The target was a helix-turn-helix protein from Xanthomonadaceae, or possibly one domain of it.

Target sequence: MANSHEPKRLNPQELSELHALPDDAVVTSIEAAAFLRLTPRTLAWTRSQRPESHPPHLVVGSRTIRYRMGDLRAHMKRRGADMEG

Starting design, a 94-residue minibinder: MKKIRVRMYNLDGSLAVEFEAIYDGKNGAFEVPDYTVLIRYDEESGTYNIEVVDDYDVFLLSDVILEDNVLKGRATRDGEEEVLDVVEIEIIEQ

The predicted pose of the binder on its target:
């Protein structure tokens, strides 16, 4: 956002670990976007504007968006076979 | 037609980023080439929750009060508690 800090990006090892998480693991929007092969912007836009096309999510403490890995995996299966999961 | 002017300040008070974004969707969504800004009103608390999102990061402002068409608050990166910026969003009615 402001350029005072480096952007967080998942490296290949972090992506591999993300894909290995159990279904009941809970991840951030940045991690969910990476798993779904989307940008955080696209995921946030979809959540706001096309909720029917967005995976189920959790709101923790009335404001914090989180995702269950099992829900992300099910979402990818609904979207088709060409997504790696 | 609504638009917002967003100013992001480093913690030392210097202006780091400034842009205007137009209403591109429904439900408080505003876009420019580099950012999406989502503004959500919470009726229970009477405050706003704001996401400022780029291609890599999600930054959150929570429990923000609207005063004189301005939303001002402290921003944290999603998943972290450290305050990174102060963000000021002016809502411009057209």
């Amino acid at each position: 956002m402001a350029n005072s800090h480096e952007p967080k990006r998942l490296n290949p090892q972090e992506l591999s670990e993300l894909h290995a998480l159990p279904d009941d693991a809970v991840v951030t929007s940045i991690e969910a976007a990476a798993f779904l092969r989307l940008t955080p912007r696209t995921l946030a836009w979809t959540r706001s504007q096309r909720p029917e096309s967005h995976p189920p999510h959790l709101v923790v403490g009335s404001r914090t968006i989180r995702y269950r890995m099992g829900d992300l995996r099910a979402h990818m299966k609904r979207r088709g076979a060409d997504m790696e999961g | 037609m609504k638009k917002i002017r967003v100013r992001m300040y480093n913690l030392d008070g210097s202006l780091a980023v400034e842009f205007e974004a137009i209403y591109d969707g429904k439900n408080g969504a505003f876009e420019v080439p580099d950012y999406t800004v989502l503004i959500r009103y919470d009726e229970e608390s009477g405050t706003y929750n704001i996401e400022v999102v780029d291609d890599y990061d999600v930054f959150l402002l929570s429990d923000v009060i609207l005063e004189d068409n301005v939303l001002k608050g402290r921003a944290t990166r999603d998943g972290e508690e450290e305050v990174l910026d102060v963000v000021e969003i002016e809502i411009i009615e057209q």

The target's site centred on a helical patch of Pro40, Arg41, Ala44, Trp45, Arg47, Ser48 and Gln49, with Arg63 and Arg66 on nearby strands and Lys8 in a loop. It offered a little nonpolar surface amid much positive charge, and the binder met it with strands and loops. Every structure and binding outcome here was predicted by computation, and none was measured.

Each variant was made from the working design, the best one so far, and compared with it. Residues below belong to the binder unless identified as the target's.

## Variant 1

With Asn27Tyr/Asp54Thr/Tyr56Asp, recognition of the target was predicted to continue essentially unaltered. In its loop, Tyr56 had rested against target Pro7 and Arg9 and hydrogen-bonded to the arginine. Asp56 kept the proline contact and formed a salt bridge with that arginine, plausibly an even trade. Thr54 grazed target Pro40 and Arg41 as Asp54 had, and Tyr27 gave up only a faint contact. The swaps were not kept.

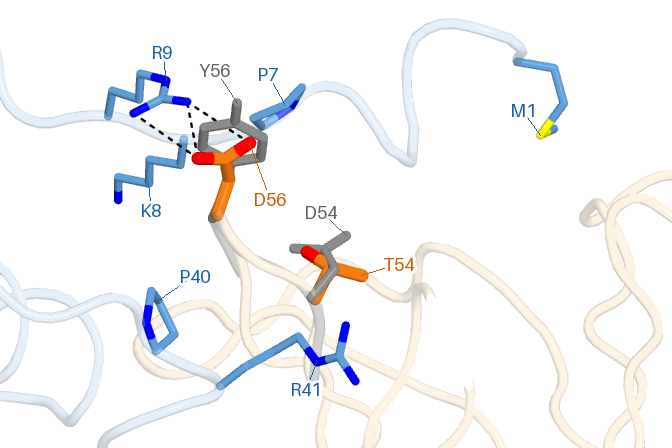
Tyr56Asp and Asp54Thr, with old side chains in gray and new ones in orange, near target Pro7, Arg9, Pro40 and Arg41 in blue. In every panel, a dashed line is a polar contact in that particular model; a bond that most other predictions lack is treated as absent in the text.

## Variant 2

The Tyr35Glu/Asp55Tyr/Arg77Glu variant looked like a worse binder than the working design in the prediction and was dropped. It could not be placed reliably on the target, so its new contacts were unknown. On the strands, Tyr35 had engaged target Met1 and Arg41, and Arg77 had lain against target Lys8. Loop residue Asp55 had been near target Arg41, so removing its negative charge may have hurt, but no swap was isolated.

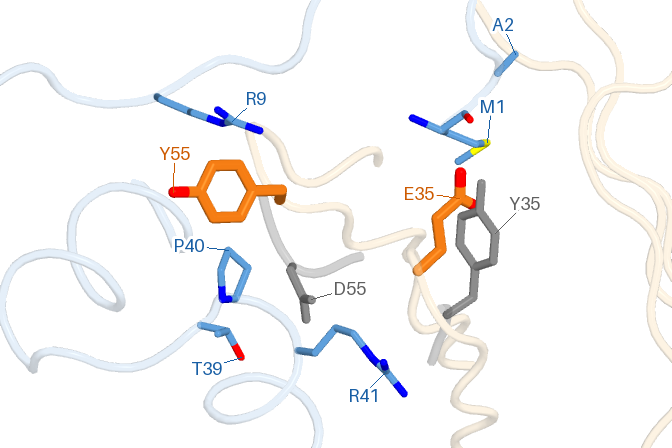
Asp55Tyr and Tyr35Glu, laid onto the earlier design's pose, near target Met1, Thr39, Pro40 and Arg41.

## Variant 3

Given Gly25Ile/Leu38Thr/Leu84Thr, the model expected diminished binding, and the working design stood. No dependable complex emerged. Leu38, on strand 4, had covered target Ala44 and Ser48, whereas Gly25 and Leu84 had made little or no contact. A smaller, more polar threonine may have covered that patch poorly, though replacing a loop glycine could also have strained the binder.

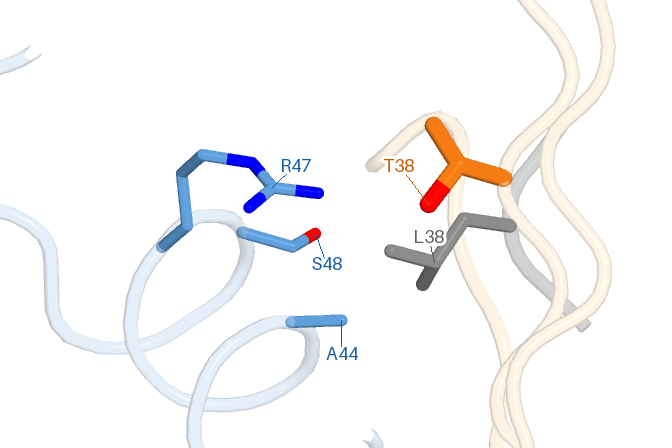
Leu38Thr beside target Ala44, Arg47 and Ser48.

## Variant 4

The binder bearing Asn10Glu/Leu38Met/Tyr56Arg underperformed the working design in the prediction and was set aside. Its placement was uncertain. Tyr56 had sat against target Arg9, so an arginine there could have been repelled where aspartate had been tolerated. The flexible Met38 may also have fitted target Ala44 and Ser48 less well than leucine. Asn10 had been peripheral.

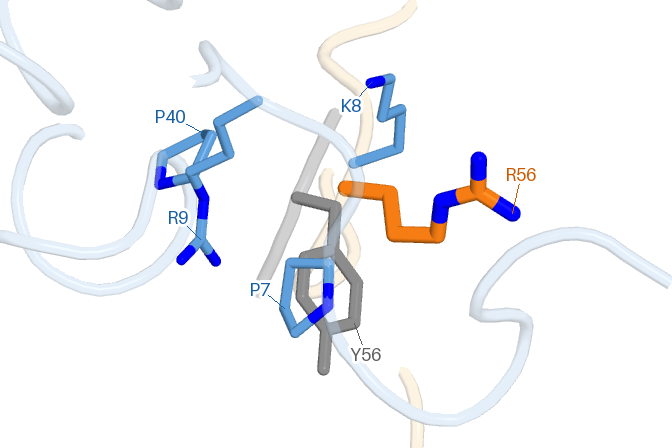
Tyr56Arg near target Pro7, Lys8, Arg9 and Pro40.

## Variant 5

With Asp24Leu/Tyr35Leu, recognition was predicted to stay about the same. Leu24 gave its loop a contact with target Gln49 that Asp24 had lacked, and Lys26 gained a hydrogen bond to that glutamine's backbone. Leu35 lost the tyrosine's hydrogen bonds to target Met1 and Arg41, and Glu31 came off target Trp45. Gains and losses may have cancelled, and the variant was not adopted.

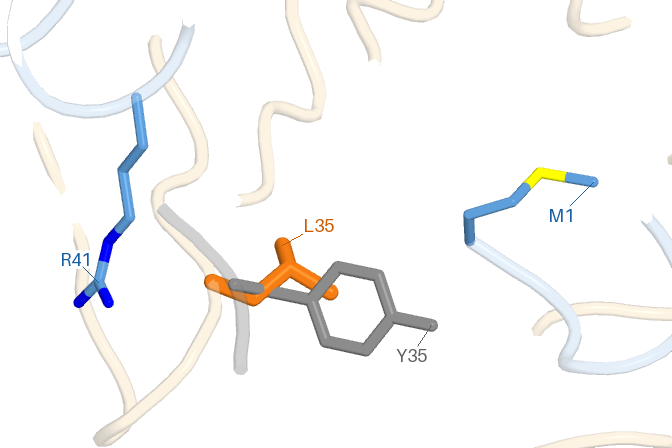
Tyr35Leu beside target Met1 and Arg41.

## Variant 6

The modelled Ser62Glu/Asp85Met variant looked like neither a better nor a worse binder than the working design and was not kept. Ser62, on strand 6, had touched target Arg63, but Glu62 only skimmed it and formed no salt bridge. Opposite charge was apparently not enough without suitable geometry. Met85, on strand 8, settled against target His5 with no net benefit.

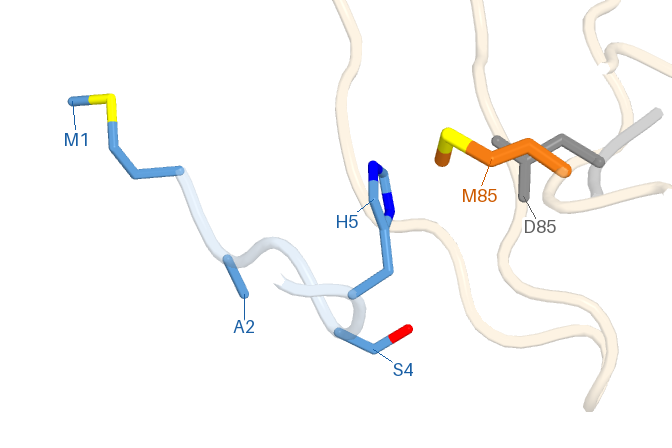
Asp85Met near target Met1, Ala2, Ser4 and His5.

## Variant 7

Given Asn27Tyr/Asp78Phe, the model expected weaker binding, and the pair was discarded. No reliable binding position was found. Loop residue Asp78 had formed a salt bridge with target Arg66, which phenylalanine cannot make. Since Asn27Tyr had been tolerated in variant 1, the missing charge pair was the likelier cause.

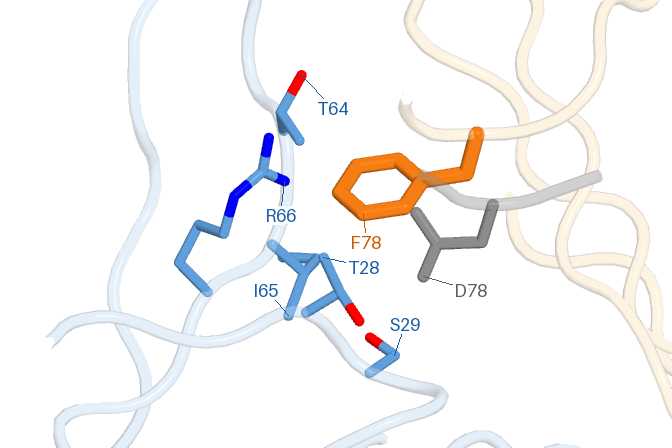
Asp78Phe near target Thr28, Ser29, Thr64, Ile65 and Arg66.

## Variant 8

The binder bearing Arg40Asp/Leu71Phe/Asp85Phe was predicted to perform like the working design, which stayed in place. Arg40, on strand 4, had brushed target Ser62 and Arg63. Asp40 removed that like charge but made no lasting contact, perhaps because it was too short. Phe71 stayed off the interface, and Phe85 leaned on target His5. Target Arg63 lost its salt bridge with binder Asp63 and met binder Leu60 and Leu61 instead.

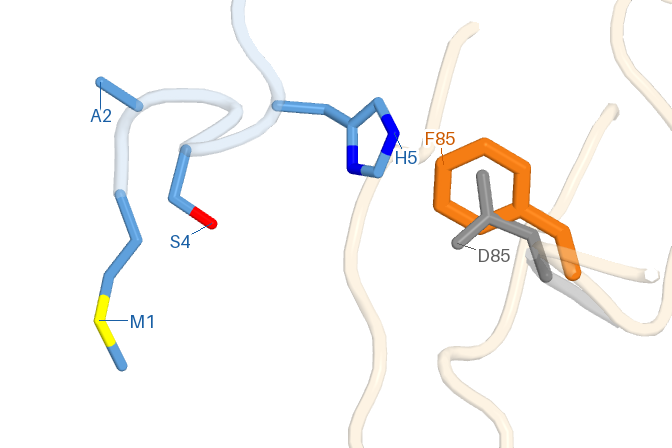
Asp85Phe near target Met1, Ala2, Ser4 and His5.

## Variant 9

With Ala29Ser/Tyr35Gly, recognition was expected to remain much as it was. Ser29, on strand 3, lost the alanine's contact with target Trp45. Gly35 gave up target Met1 but kept the backbone hydrogen bond to target Arg41. Leu38 slipped off target Ser48, while Val17, Phe19 and Leu84 picked up contacts near the target's N-terminus. As in variant 5, the Tyr35 ring seemed dispensable. Neither swap was retained.

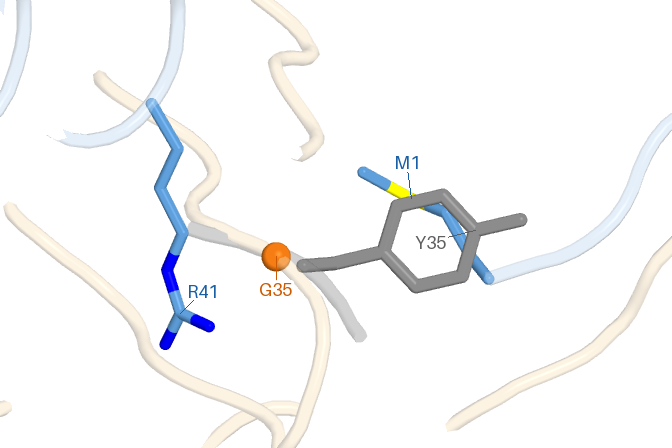
Tyr35Gly beside target Met1 and Arg41.

## Variant 10

The Val32Ser/Phe59Tyr variant looked no better or worse than the working design in the model and was left behind. Position 32, on strand 3, hydrogen-bonded to target Arg41 through its backbone, and serine preserved that bond. Tyr59, on strand 6, lost the phenylalanine's packing against target Met1. Lys26 gained contact with target Gln49, and Glu31 exchanged packing for a hydrogen bond at target Trp45.

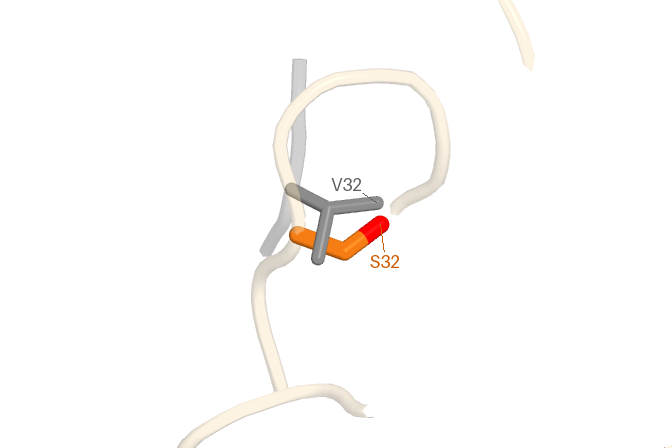
Val32Ser, with no target residue close enough to be drawn.

## Variant 11

Given Glu31Ile/Asp57Thr/Asp78Gly, the model expected diminished binding, and the swaps were rejected. The variant had no trustworthy placement. Glu31 had paired with target Arg41, Asp57 had hydrogen-bonded to the backbone of target Lys8, and Asp78 had paired with target Arg66. Stripping these acids from a surface facing a basic site probably explained the decline, in line with variant 7.

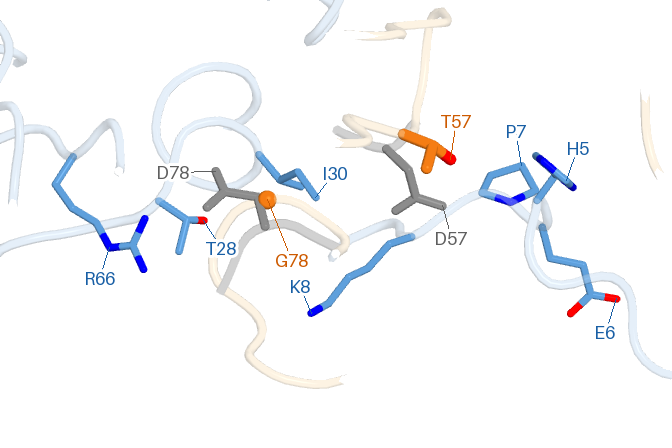
Asp57Thr and Asp78Gly near target Pro7, Lys8, Thr28 and Arg66.

## Variant 12

The binder bearing Glu31Ala/Leu38Ile performed like the working design in the prediction and was not taken forward. Target Arg41 lost its salt bridge with binder Glu31 and its hydrogen bonds with binder Tyr35 and Thr36, but paired with binder Asp55 instead. One acid apparently stood in for another. Ile38 still covered target Ala44 and Ser48, suggesting that either branched hydrocarbon suited the position.

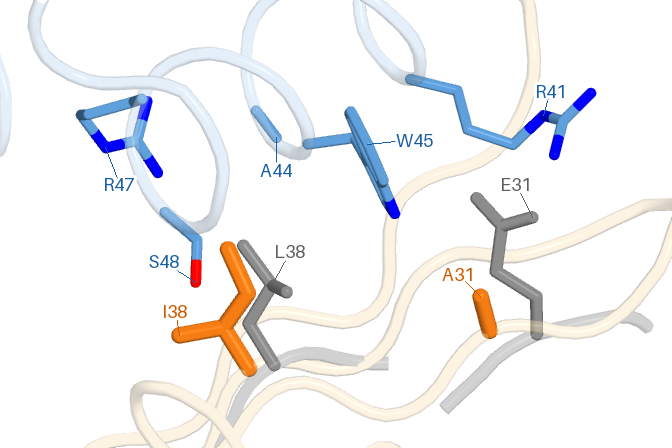
Leu38Ile and Glu31Ala beside target Arg41, Ala44, Trp45 and Ser48.

## Variant 13

With Tyr56Ala/Phe59Asp, recognition was predicted to deteriorate, so the working design remained. The model did not settle on a complex. Tyr56 had lain against target Pro7 and Arg9, and Phe59 against target Met1. Unlike the aspartate of variant 1, Ala56 offered the arginine no polar partner, while Asp59 put a charge where only aromatic rings had been. Either swap could have been responsible.

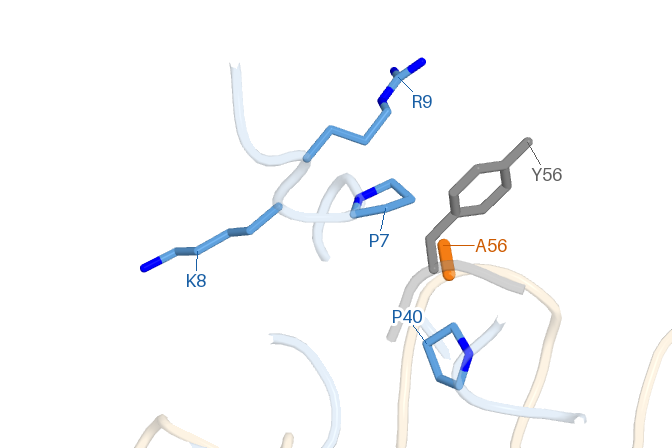
Tyr56Ala near target Pro7, Lys8, Arg9 and Pro40.

## Variant 14

The modelled Asp54Pro/Val58Glu variant looked like a worse binder than the working design and was dropped. It could not be positioned with confidence. Asp54 and Val58 had only grazed the target around its Pro40, so the contacts did not explain the result. Proline may have distorted the loop, or glutamate may have unsettled strand 6.

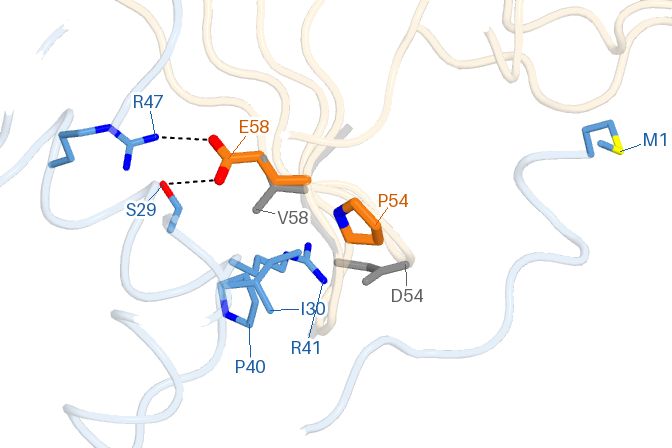
Val58Glu and Asp54Pro near target Ser29, Ile30, Pro40 and Arg41.

## Variant 15

Given Arg40Glu/Asp54Thr, the model expected greatly improved binding, and this variant became the working design. Where Arg40 had held a positive charge near target Arg63, Glu40 formed a salt bridge with it, and the bridge from binder Asp63 was lost. Thr54 still touched target Pro40 and Arg41 only lightly.

Glu40 was the likelier contributor, since Asp54Thr had brought no evident gain in variant 1, though neither swap was tested alone. Aspartate at position 40 had formed no bridge in variant 8, which suggested that glutamate's extra reach mattered as well as its charge.

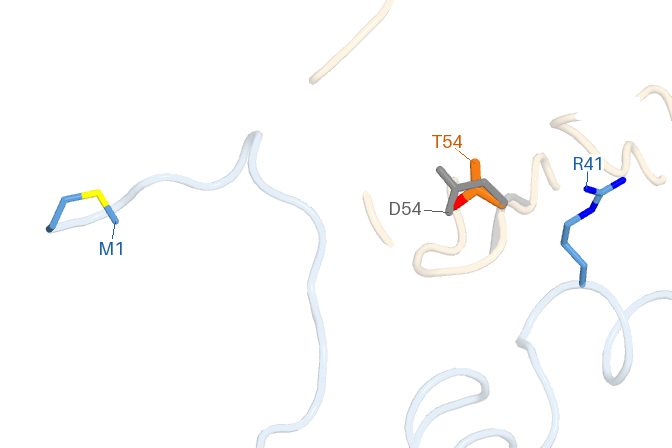
Asp54Thr near target Met1 and Arg41.

## Variant 16

The binder bearing Phe30Tyr/Leu38Met/Glu82Lys was predicted to underperform the new working design by a wide margin and was discarded. No credible complex was obtained. Phe30 had just brushed target Trp45 and Glu82 had made no stable contact, whereas Leu38 had sat on target Ala44 and Ser48. Met38 came under suspicion because it also appeared in variant 4, although Lys82 added positive charge against an already basic target.

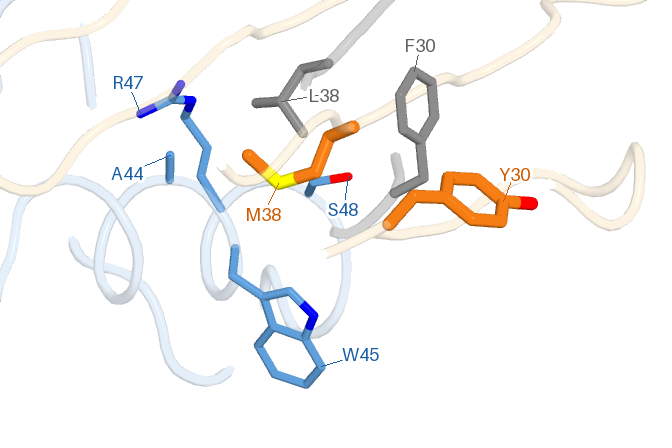
Leu38Met and Phe30Tyr beside target Ala44, Trp45, Arg47 and Ser48.

## Variant 17

With Asp24Leu/Val32Ala/Thr36Leu, recognition was predicted to improve greatly, and all three swaps entered the working design. On strand 4, Thr36 had hydrogen-bonded to target Arg41. Leu36 instead nestled against target Arg41, Ala44 and Trp45. Leu24 met target Gln49, while Lys26 and Asn27 gained hydrogen bonds to target Gln49 and Ser48, respectively. In exchange, position 32 lost its backbone bond and Glu31 its salt bridge to target Arg41, and Ala29 and Glu31 left target Trp45.

Asp24Leu and a different swap at position 32 had both appeared in neutral variants. That pointed to Leu36 burying nonpolar surface as a plausible source of the gain, though the three swaps may have acted together.

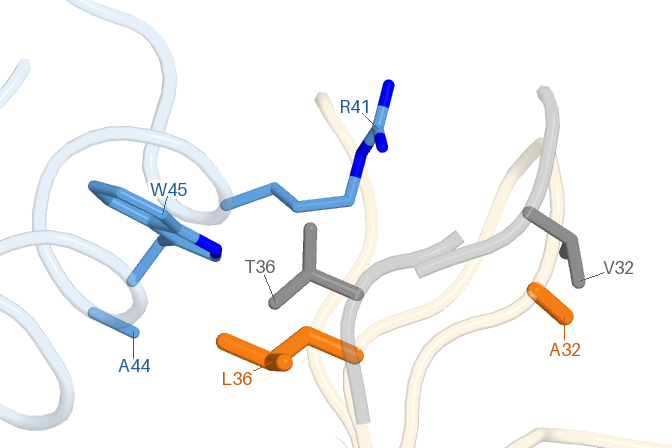
Thr36Leu and Val32Ala beside target Arg41, Ala44 and Trp45.

## Variant 18

The Val53Glu/Asp55Tyr variant looked like a far worse binder than the working design in the prediction and was not kept. Val53, on strand 5, had fitted against target Pro40, Arg41 and Ala44. Glu53 lost the proline contact and brought a charge onto that largely nonpolar spot. Asp55 had rested on target Thr39 and paired with target Arg41, and Tyr55 did neither. Target Arg41 regained binder Glu31 and Ala32 but lost binder Pro33 and Leu36. Both swaps plausibly disturbed the centre of the interface.

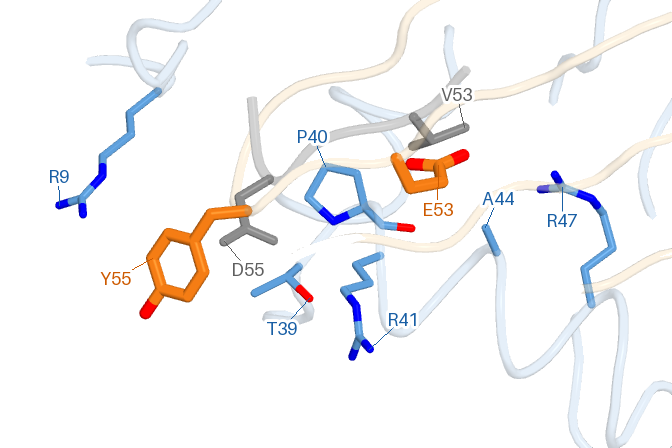
Val53Glu and Asp55Tyr near target Thr39, Pro40, Arg41 and Ala44.

## The final design and what the target favored

Variant 17 was the best overall, with predicted binding far better than that of the start. It carried Asp24Leu/Val32Ala/Thr36Leu/Arg40Glu/Asp54Thr, and its interface was modelled with confidence.

Final sequence: MKKIRVRMYNLDGSLAVEFEAIYLGKNGAFEAPDYLVLIEYDEESGTYNIEVVTDYDVFLLSDVILEDNVLKGRATRDGEEEVLDVVEIEIIEQ

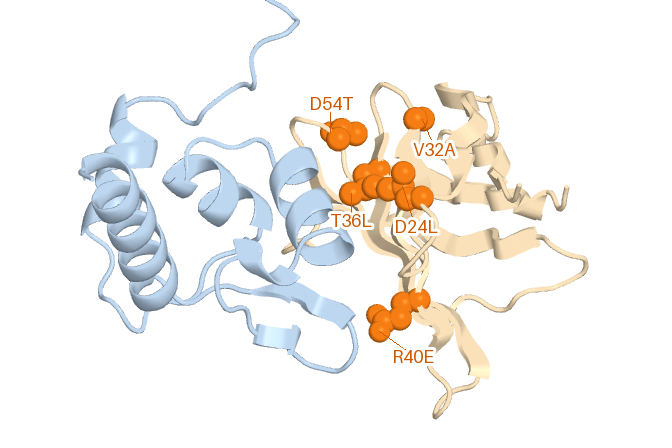
The whole final complex, with the target in pale blue, the binder in pale orange and the side chains that differ from the start as orange spheres.

The predictions favored branched nonpolar side chains against the target's helix: Leu36 on target Arg41, Ala44 and Trp45, and Val53 on target Pro40, Arg41 and Ala44, with leucine or isoleucine nearby at position 38. Around them they favored acids placed to reach the target's arginines: Asp55 for target Arg41, Glu51 (never varied) for target Arg47, and Asp78 for target Arg66. Glutamate was also favored at position 40, although its bridge to target Arg63 was not among the final contacts. Backbone hydrogen bonds from Pro33 and Thr54 held target Arg41, and the loop bearing Leu24, Lys26 and Asn27 engaged target Ser48 and Gln49.

Because the swaps came in groups, the things to avoid were inferred. The predictions disfavored variants that removed the acid at position 55 or 78, charged position 53, put threonine or methionine at 38, or put arginine or alanine at 56. Added contacts with the target's N-terminus brought no predicted gain. The favored binder had a compact hydrophobic patch on the helix, bordered by well-placed negative charges.